A cysteine, held in a loop just ahead of a helix, marks this site on a NifU-family SUF system FeS assembly protein from Sediminispirochaeta. The designs aimed at it were variants of a 66-residue helical minibinder. All structures were computer models, and every effect on binding was predicted from them rather than measured.

Target sequence: MSTIEREVDREIIYDHYTRPRHFGALGPDAVMLENPSCGDTVRLSIRGGISSDGSEPLEFRFEGKGCSISQSSTSMMVELLSGKSRGEAIRIAERVLSVFRGERDPHVLEDLGDISALAGIARLPVRVKCAALAWQGALKLLRQQERAYSEVDR

Starting binder: SKRKEREREIARTVFKKRGKSEELLQKFYKYMDENEDPSEEELEKFFKGVDKSFVQDIFILLYFPQ

Modelled complex:
């Protein structure tokens, strides 16, 4: 990574850390996500996407405490996934997590906006859990909703 | 330089958000002048006794990726 690319990524992370998107105003249905190994916490609210065909756009909001990586990653997530359909959000979260785990090349995040600033996080393995916390929680919740809508009660 | 001014601004903001003293910030400014691109381990030594998540924020926002 060049020095110029490093400085751009730093500024993007810093911006999301100091000016978090969709921050606060959580409803009573917010879910707590925690990383006990590093003490990061995220409260996440997901609204919308409840229509049977899954076309209703999602709305994400968050609050949290933790390192700059967990907070900026969550801010990037809520900004990116809000307005998406449930299916789109699942596919994006799967792609982002695959890169964080070092399973796919970082370049596959280049079309996803600010989250590309964290595409190199696999080089800091002890920080991967910080970056992934909100994405893992969101993916789990979204998959639970998708299953409920697609399932015929038997 | 503009880069150094920006890095000091970032450091000040992180110190404020994490409740660290102005005295420690001034010591860190001197450290920044004397040490280019410290490792996370080197920062942990400078910040001995300070919570690890703060040191991580400093490393990530000022020196990562290296």
């Amino acid at each position: 990574m060049s020095t110029i690319e490093r400085e751009v990524d730093r500024e993007i992370i810093y911006d999301h850390y100091t000016r978090p998107r969709h921050f606060g105003a959580l409803g009573p249905d917010a879910v707590m996500l925690e990383n006990p190994s590093c003490g990061d916490t995220v409260r996440l609210s997901i609204r919308g996407g409840i229509s049977s065909d899954g076309s209703e756009p999602l709305e994400f909001r968050f609050e949290g405490k933790g390192c700059s990586i967990s907070q900026s990653s969550t801010s990037m997530m809520v900004e990116l996934l809000s307005g998406k359909s449930r299916g789109e959000a699942i596919r994006i979260a799967e792609r982002v997590l695959s890169v964080f785990r070092g399973e796919r090349d970082p370049h596959v995040l280049e079309d996803l906006g600010d989250i590309s600033a964290l595409a190199g996080i696999a080089r800091l393995p002890v920080r991967v859990k910080c970056a992934a916390l909100a994405w893992q929680g969101a993916l789990k919740l979204l998959r639970q909703q998708e299953r409920a809508y697609s399932e015929v009660d038997r | 330089s503009k880069r150094k001014e920006r890095e000091r601004e970032i450091a000040r903001t992180v110190f404020k958000k994490r409740g660290k003293s102005e005295e420690l910030l001034q010591k860190f400014y001197k450290y920044m002048d004397e040490n280019e691109d410290p490792s996370e381990e080197e920062l942990e030594k400078f910040f001995k006794g300070v919570d690890k998540s703060f040191v991580q924020d400093i490393f990530i926002l000022l020196y990562f990726p290296q």

The binder's first helix lay against target R10, Y14 and Y17, while its fourth reached the cysteine, C67, along with target S68, I69 and R127. Each variant was made from the running best and compared with it, and all substitutions were in the binder.

## Variant 1

R to A at position 6, I to L at position 10 and F to Y at position 64 were together predicted to bind worse. Binder R6 had formed a salt bridge with target E11, I10 had packed against target R10 and Y14, and F64 against target L124. The variant could not be placed reliably, so its contacts offered no explanation, and the start was retained.

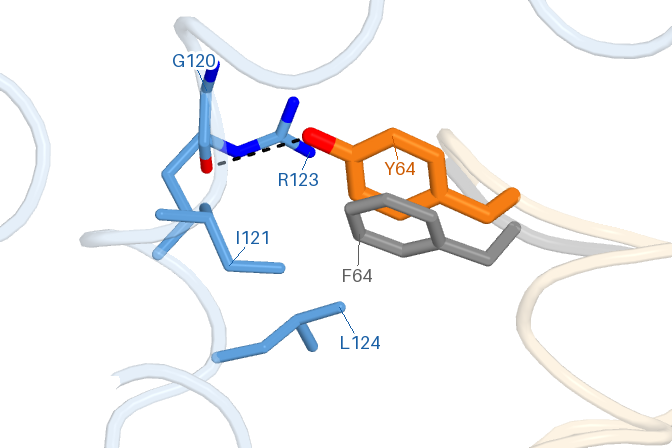
F to Y at position 64 near target R123 and L124, with the old side chain gray, the new one orange and target residues blue. Only one of the repeated predictions is pictured each time, with dashes for its possible hydrogen bonds; the description keeps to bonds found in a majority of the models.

## Variant 2

F to Y at position 59 left predicted binding about the same. This fourth-helix phenylalanine had only grazed target L124, and tyrosine made no lasting contact. The added hydroxyl apparently mattered little at the edge of the interface, and it was not kept.

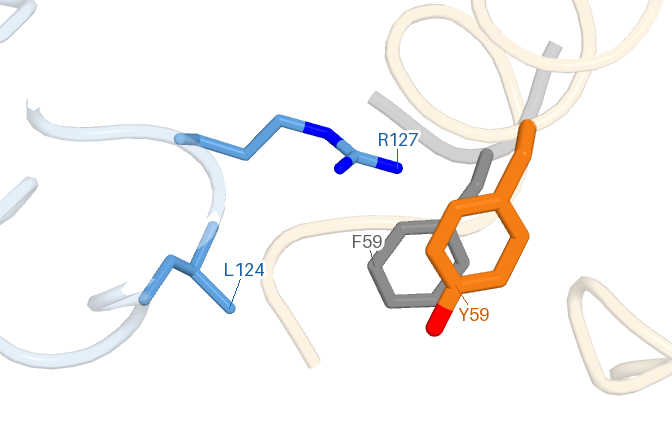
F to Y at position 59, with target L124 and R127.

## Variant 3

With P to N at position 65, the design was predicted to bind better. Proline, in the binder's tail, had rested on target M1 and R6. Asparagine hydrogen-bonded to target R6 and R10, its amide oxygen being a natural partner for arginine.

Nearby, the backbone of binder F64 bonded to target R10, and binder Q66 to the backbone of target A117 and G120. This anchoring of the tail probably outweighed some losses along the first helix. The variant became the running best.

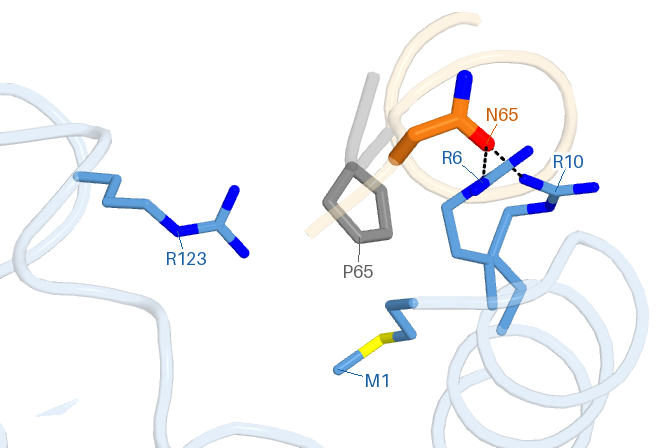
P to N at position 65, with target M1, R6 and R10.

## Variant 4

Q to D at position 56, I to N at position 60 and N to W at position 65 produced little change in predicted binding. Binder D56 added a salt bridge to target R127, and N60 a hydrogen bond to it. Tryptophan spread over target R6, D9, R10 and I13 but gave up asparagine's hydrogen bonds. Gains and losses may have cancelled, and variant 3 stayed in place.

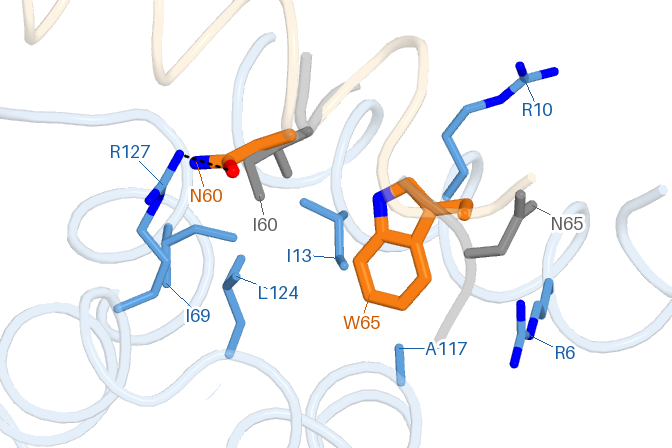
N to W at position 65 and I to N at position 60, with target R6, R10, I13 and R127.

## Variant 5

E to D at position 40 was predicted to bind worse. From the third helix, glutamate had formed a salt bridge with target R127. Aspartate has the same charge but is one methylene shorter, and it seemingly could not reach. Glutamate was retained.

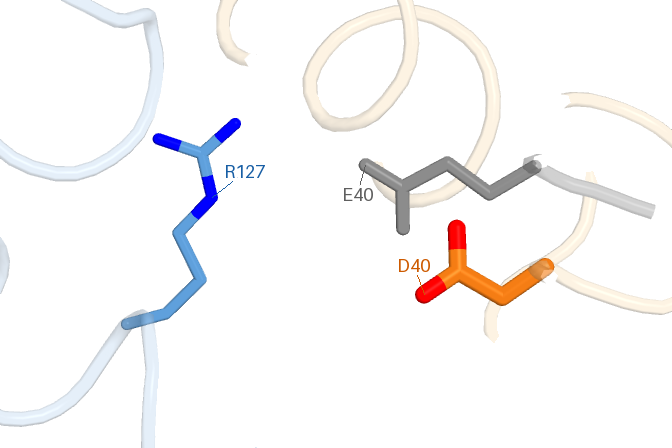
E to D at position 40, with target R127.

## Variant 6

A variant combining I to F at position 60, L to V at position 62 and F to G at position 64 was predicted to bind better. Isoleucine had packed on target I69, whereas phenylalanine lay against target R10 and I13. A flat ring suits both an arginine and a branched hydrocarbon.

Binder V62 and G64 only brushed target R10, whose backbone partner on the binder was now L61. The salt bridge from binder E40 disappeared, showing that it was dispensable in this setting. No single substitution could be credited, and all three were carried forward.

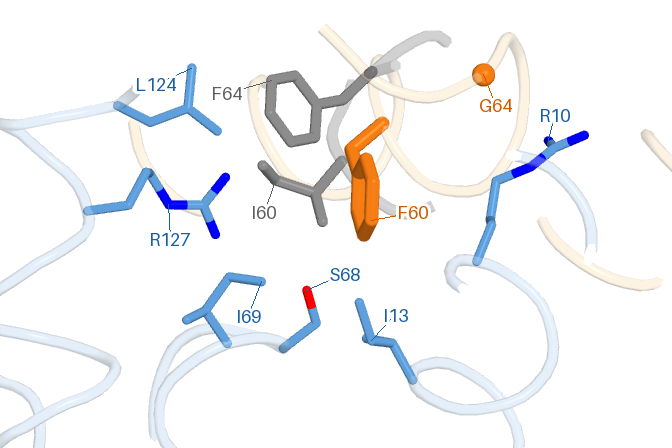
I to F at position 60 and F to G at position 64, with target R10, I13, I69 and L124.

## Variant 7

I to A at position 10, Q to I at position 56 and L to M at position 61 gave a design predicted to bind far worse. Alanine still touched target Y14, and isoleucine packed on target R127. Methionine reached target I13, Y14 and S68, but lacked leucine's packing on target Y17 and its backbone bond to target R10. Those losses may have contributed, and the set was discarded.

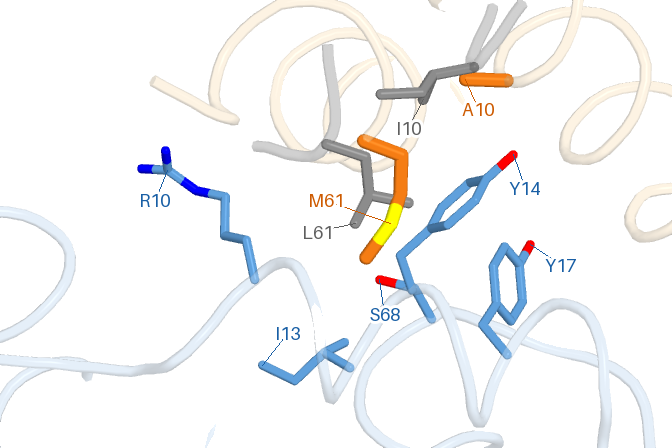
L to M at position 61 and I to A at position 10, with target R10, Y14 and Y17.

## Variant 8

I to T at position 10, Q to L at position 56 and Y to Q at position 63 were jointly predicted to bind better. Threonine kept the contact with target Y14, and binder Q63 lay just within reach of target R10. Leucine packed on target R127, which glutamine had scarcely met; the hydrocarbon stem of arginine can serve as a nonpolar surface.

Binder F60 also gained target V8, while Q66 settled on target E7 and bonded to the backbone of V8. The benefit could have come from any of these changes. This became the running best.

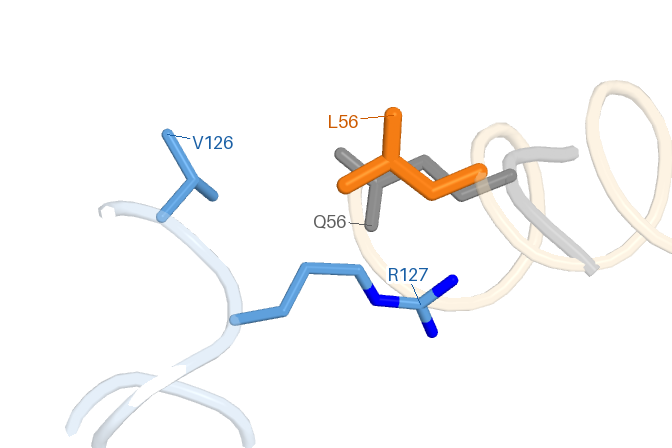
Q to L at position 56, with target V126 and R127.

## Variant 9

After D to E at position 57, F to L at position 60 and G to L at position 64, the design was predicted to bind far worse. Binder D57 had packed on target C67, bonded to the side chain and backbone of target S68, and paired with target R127. A longer acid might fit that network poorly, but no dependable pose emerged to separate the three effects. None was kept.

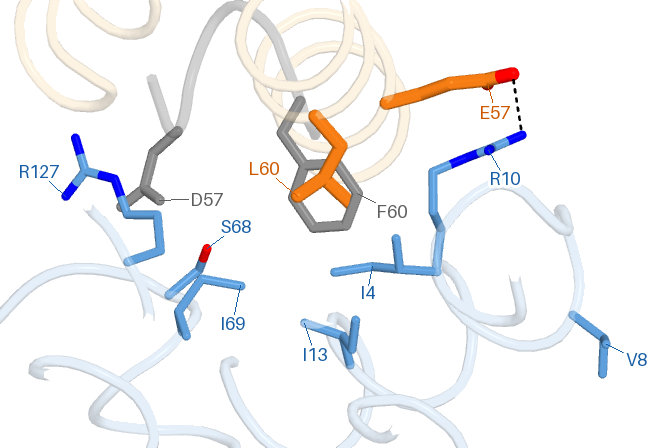
F to L at position 60 and D to E at position 57, with target R10, I13, S68 and R127.

## Variant 10

R to N at position 18, D to N at position 37 and L to Q at position 56 were predicted to bind much worse as a group. Binder R18 had lain across target G66 and C67, while the shorter asparagine bonded to target Y17 instead. Position 37 stayed clear of the target. Glutamine largely let go of target R127, and binder D57 lost its salt bridge there. Weaker coverage around the cysteine was a plausible cause, and variant 8 remained the running best.

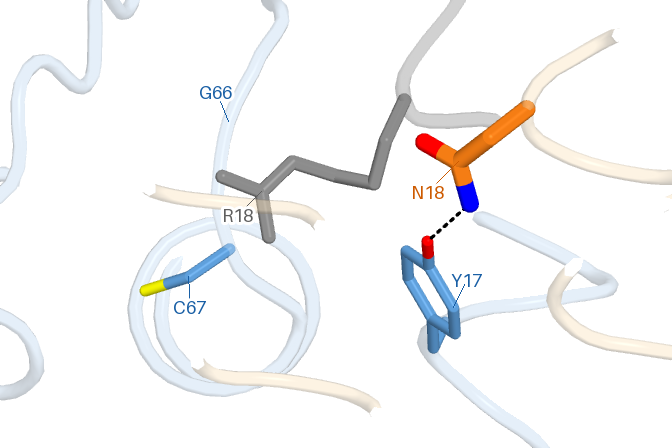
R to N at position 18, with target Y17, G66 and C67.

## Variant 11

The design with E to R at position 9, K to E at position 17 and L to E at position 56 was predicted to bind far worse. Binder R9 hardly reached target Y14. E17 still packed on target Y17 but lost lysine's bond to its backbone, since a carboxylate cannot donate a hydrogen bond to a carbonyl. Binder E56 formed a salt bridge with target R127, which evidently did not rescue the combination. It was set aside.

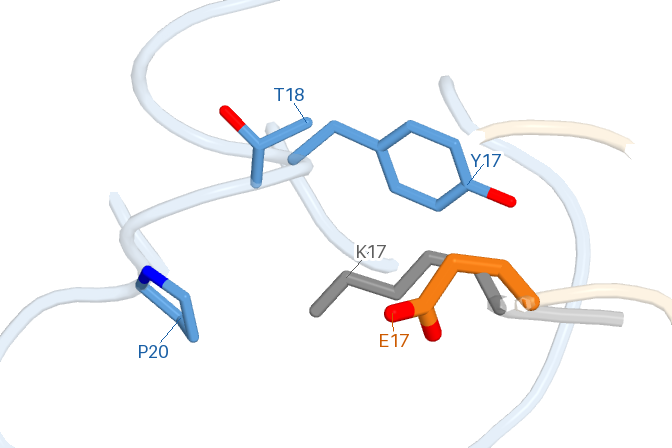
K to E at position 17, with target Y17, T18 and P20.

## Variant 12

T to I at position 10, T to K at position 13 and L to E at position 56 yielded a variant predicted to bind far worse. Isoleucine kept the contact with target Y14, but lysine abandoned threonine's hydrogen bond to that tyrosine and moved to target T18. Binder E56 made only slight contact with target R127. The whole binder shifted, losing packing on target V8, Y17 and G66, perhaps because lysine fitted poorly in threonine's place. The running best was unchanged.

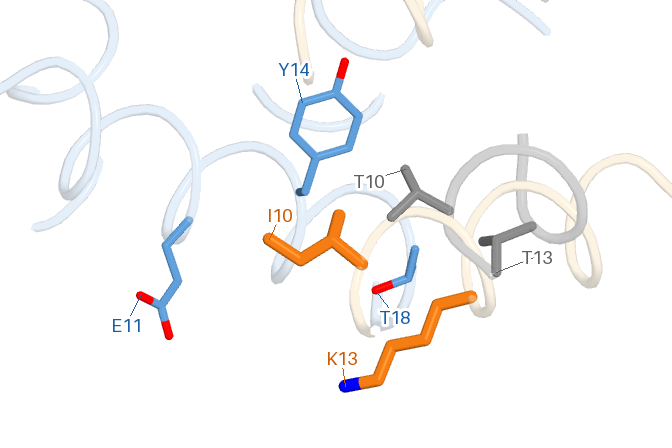
T to K at position 13 and T to I at position 10, with target E11, Y14 and T18.

## Variant 13

Q to F at position 66 was predicted to bind far worse. The terminal glutamine had packed on target E7 and bonded to the backbone of target V8. Phenylalanine, whose ring cannot make that bond, moved to target L124. The polar anchor appeared to be worth more than the new nonpolar contact, and glutamine stayed.

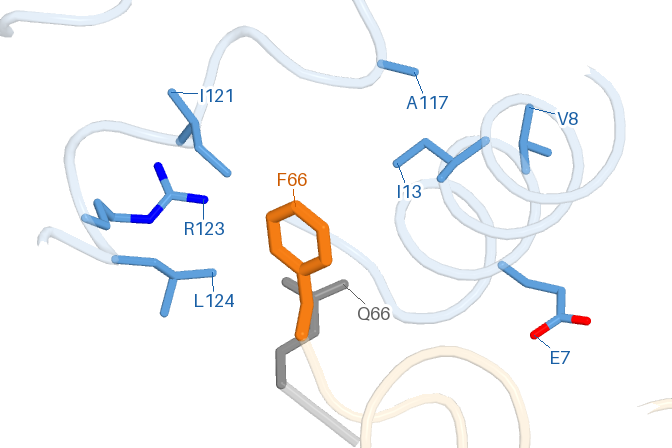
Q to F at position 66, with target E7, V8 and L124.

## Variant 14

With R to Y at position 18, S to Q at position 53 and L to F at position 61, the binder was predicted to bind much worse. Tyrosine only skimmed the target loop that arginine had covered. Binder Q53 reached target C38, C67 and R127 more fully than serine had, and F61 touched more of the target than leucine.

However, the backbone bond from position 61 to target R10 was lost, as were the contacts of binder L56 and Q66. The extra bulk may have disturbed the fit, and the variant was dropped.

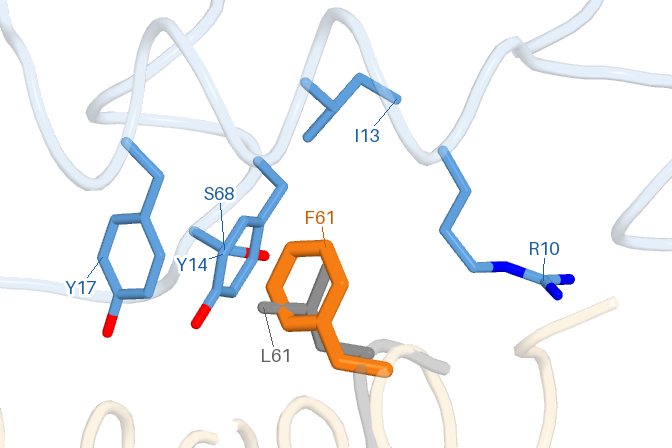
L to F at position 61, with target R10, I13, Y14, Y17 and S68.

## Variant 15

R to N at position 18, S to D at position 53 and F to L at position 60 were together predicted to bind far worse. Asparagine again left target G66 and C67 for Y17. Binder D53 packed on target C67 but approached target D40, where like charges would be expected to repel. Leucine held target R10 and I13 but lost V8. Any of these could have been costly, and none was carried forward.

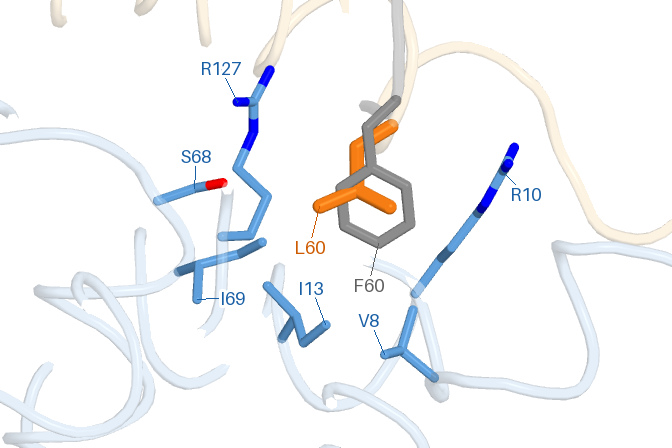
F to L at position 60, with target V8, R10 and I13.

## Variant 16

The design carrying D to V at position 57 alone was predicted to bind far worse. Valine could supply neither aspartate's hydrogen bonds to target S68 nor its charge for target R127, and no reliable pose was found. This suggested that the acid helped to locate the whole binder. Aspartate was retained.

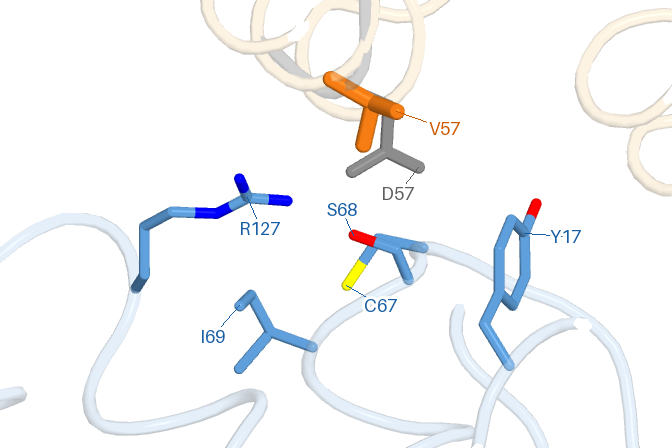
D to V at position 57, laid onto the earlier design's pose, with target C67, S68 and R127.

## Variant 17

T to L at position 10, E to D at position 22 and F to L at position 60 made a design predicted to bind far worse. Binder L10 still packed on target Y14, and position 22 stayed outside the interface. L60 traded target V8 for I4. As in variant 15, binder D57 lost its salt bridge and L61 its backbone bond, hinting that the ring at position 60 helped to seat the fourth helix. The variant was not kept.

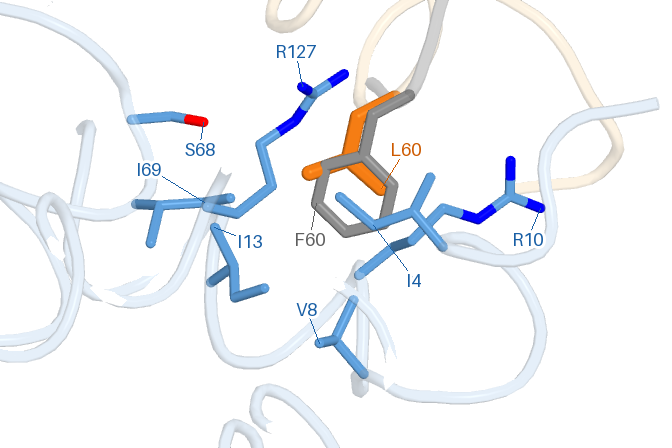
F to L at position 60, with target I4, V8, R10 and I13.

## The resulting design

Variant 8 was the overall best, carrying the substitutions of variants 3, 6 and 8. It had a confidently modelled interface and was predicted to bind far better than the start.

Final binder: SKRKERERETARTVFKKRGKSEELLQKFYKYMDENEDPSEEELEKFFKGVDKSFVLDIFFLVQGNQ

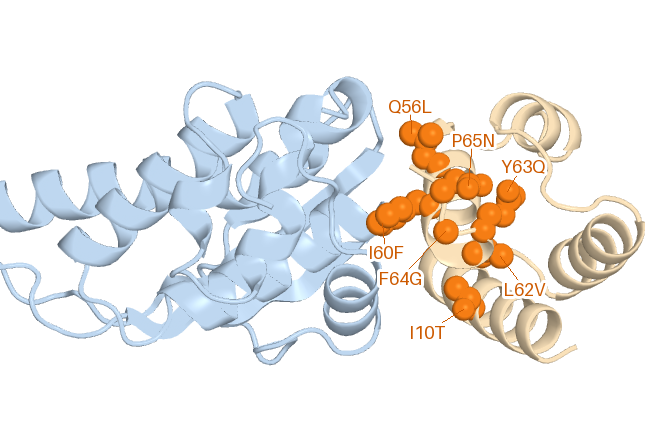
The final complex, with the target pale blue, the binder pale orange and side chains that differ from the start as orange spheres.

## What the target wants

The predictions favored aspartate at binder position 57, bridging target S68 and R127, and glutamine at position 66, bonded to the backbone of target V8. Single nonpolar substitutions at either position were very costly. Asparagine was preferred to proline at position 65, although it was not among the final design's main contacts.

The remaining preferences were less certain because they came from combined substitutions. On the fourth helix, the models favored an aromatic ring at position 60 against target V8, R10 and I13, leucine at 61 against target Y14 and Y17, and leucine at 56 against target R127. On the first, they favored threonines at 10 and 13 beside target Y14, a lysine donor at 17 for the backbone of target Y17, and arginine at 18 across target G66 and C67.

The predictions argued against an acid near target D40, a smaller side chain at binder position 60, and extra bulk or new salt bridges gained at the expense of existing hydrogen bonds.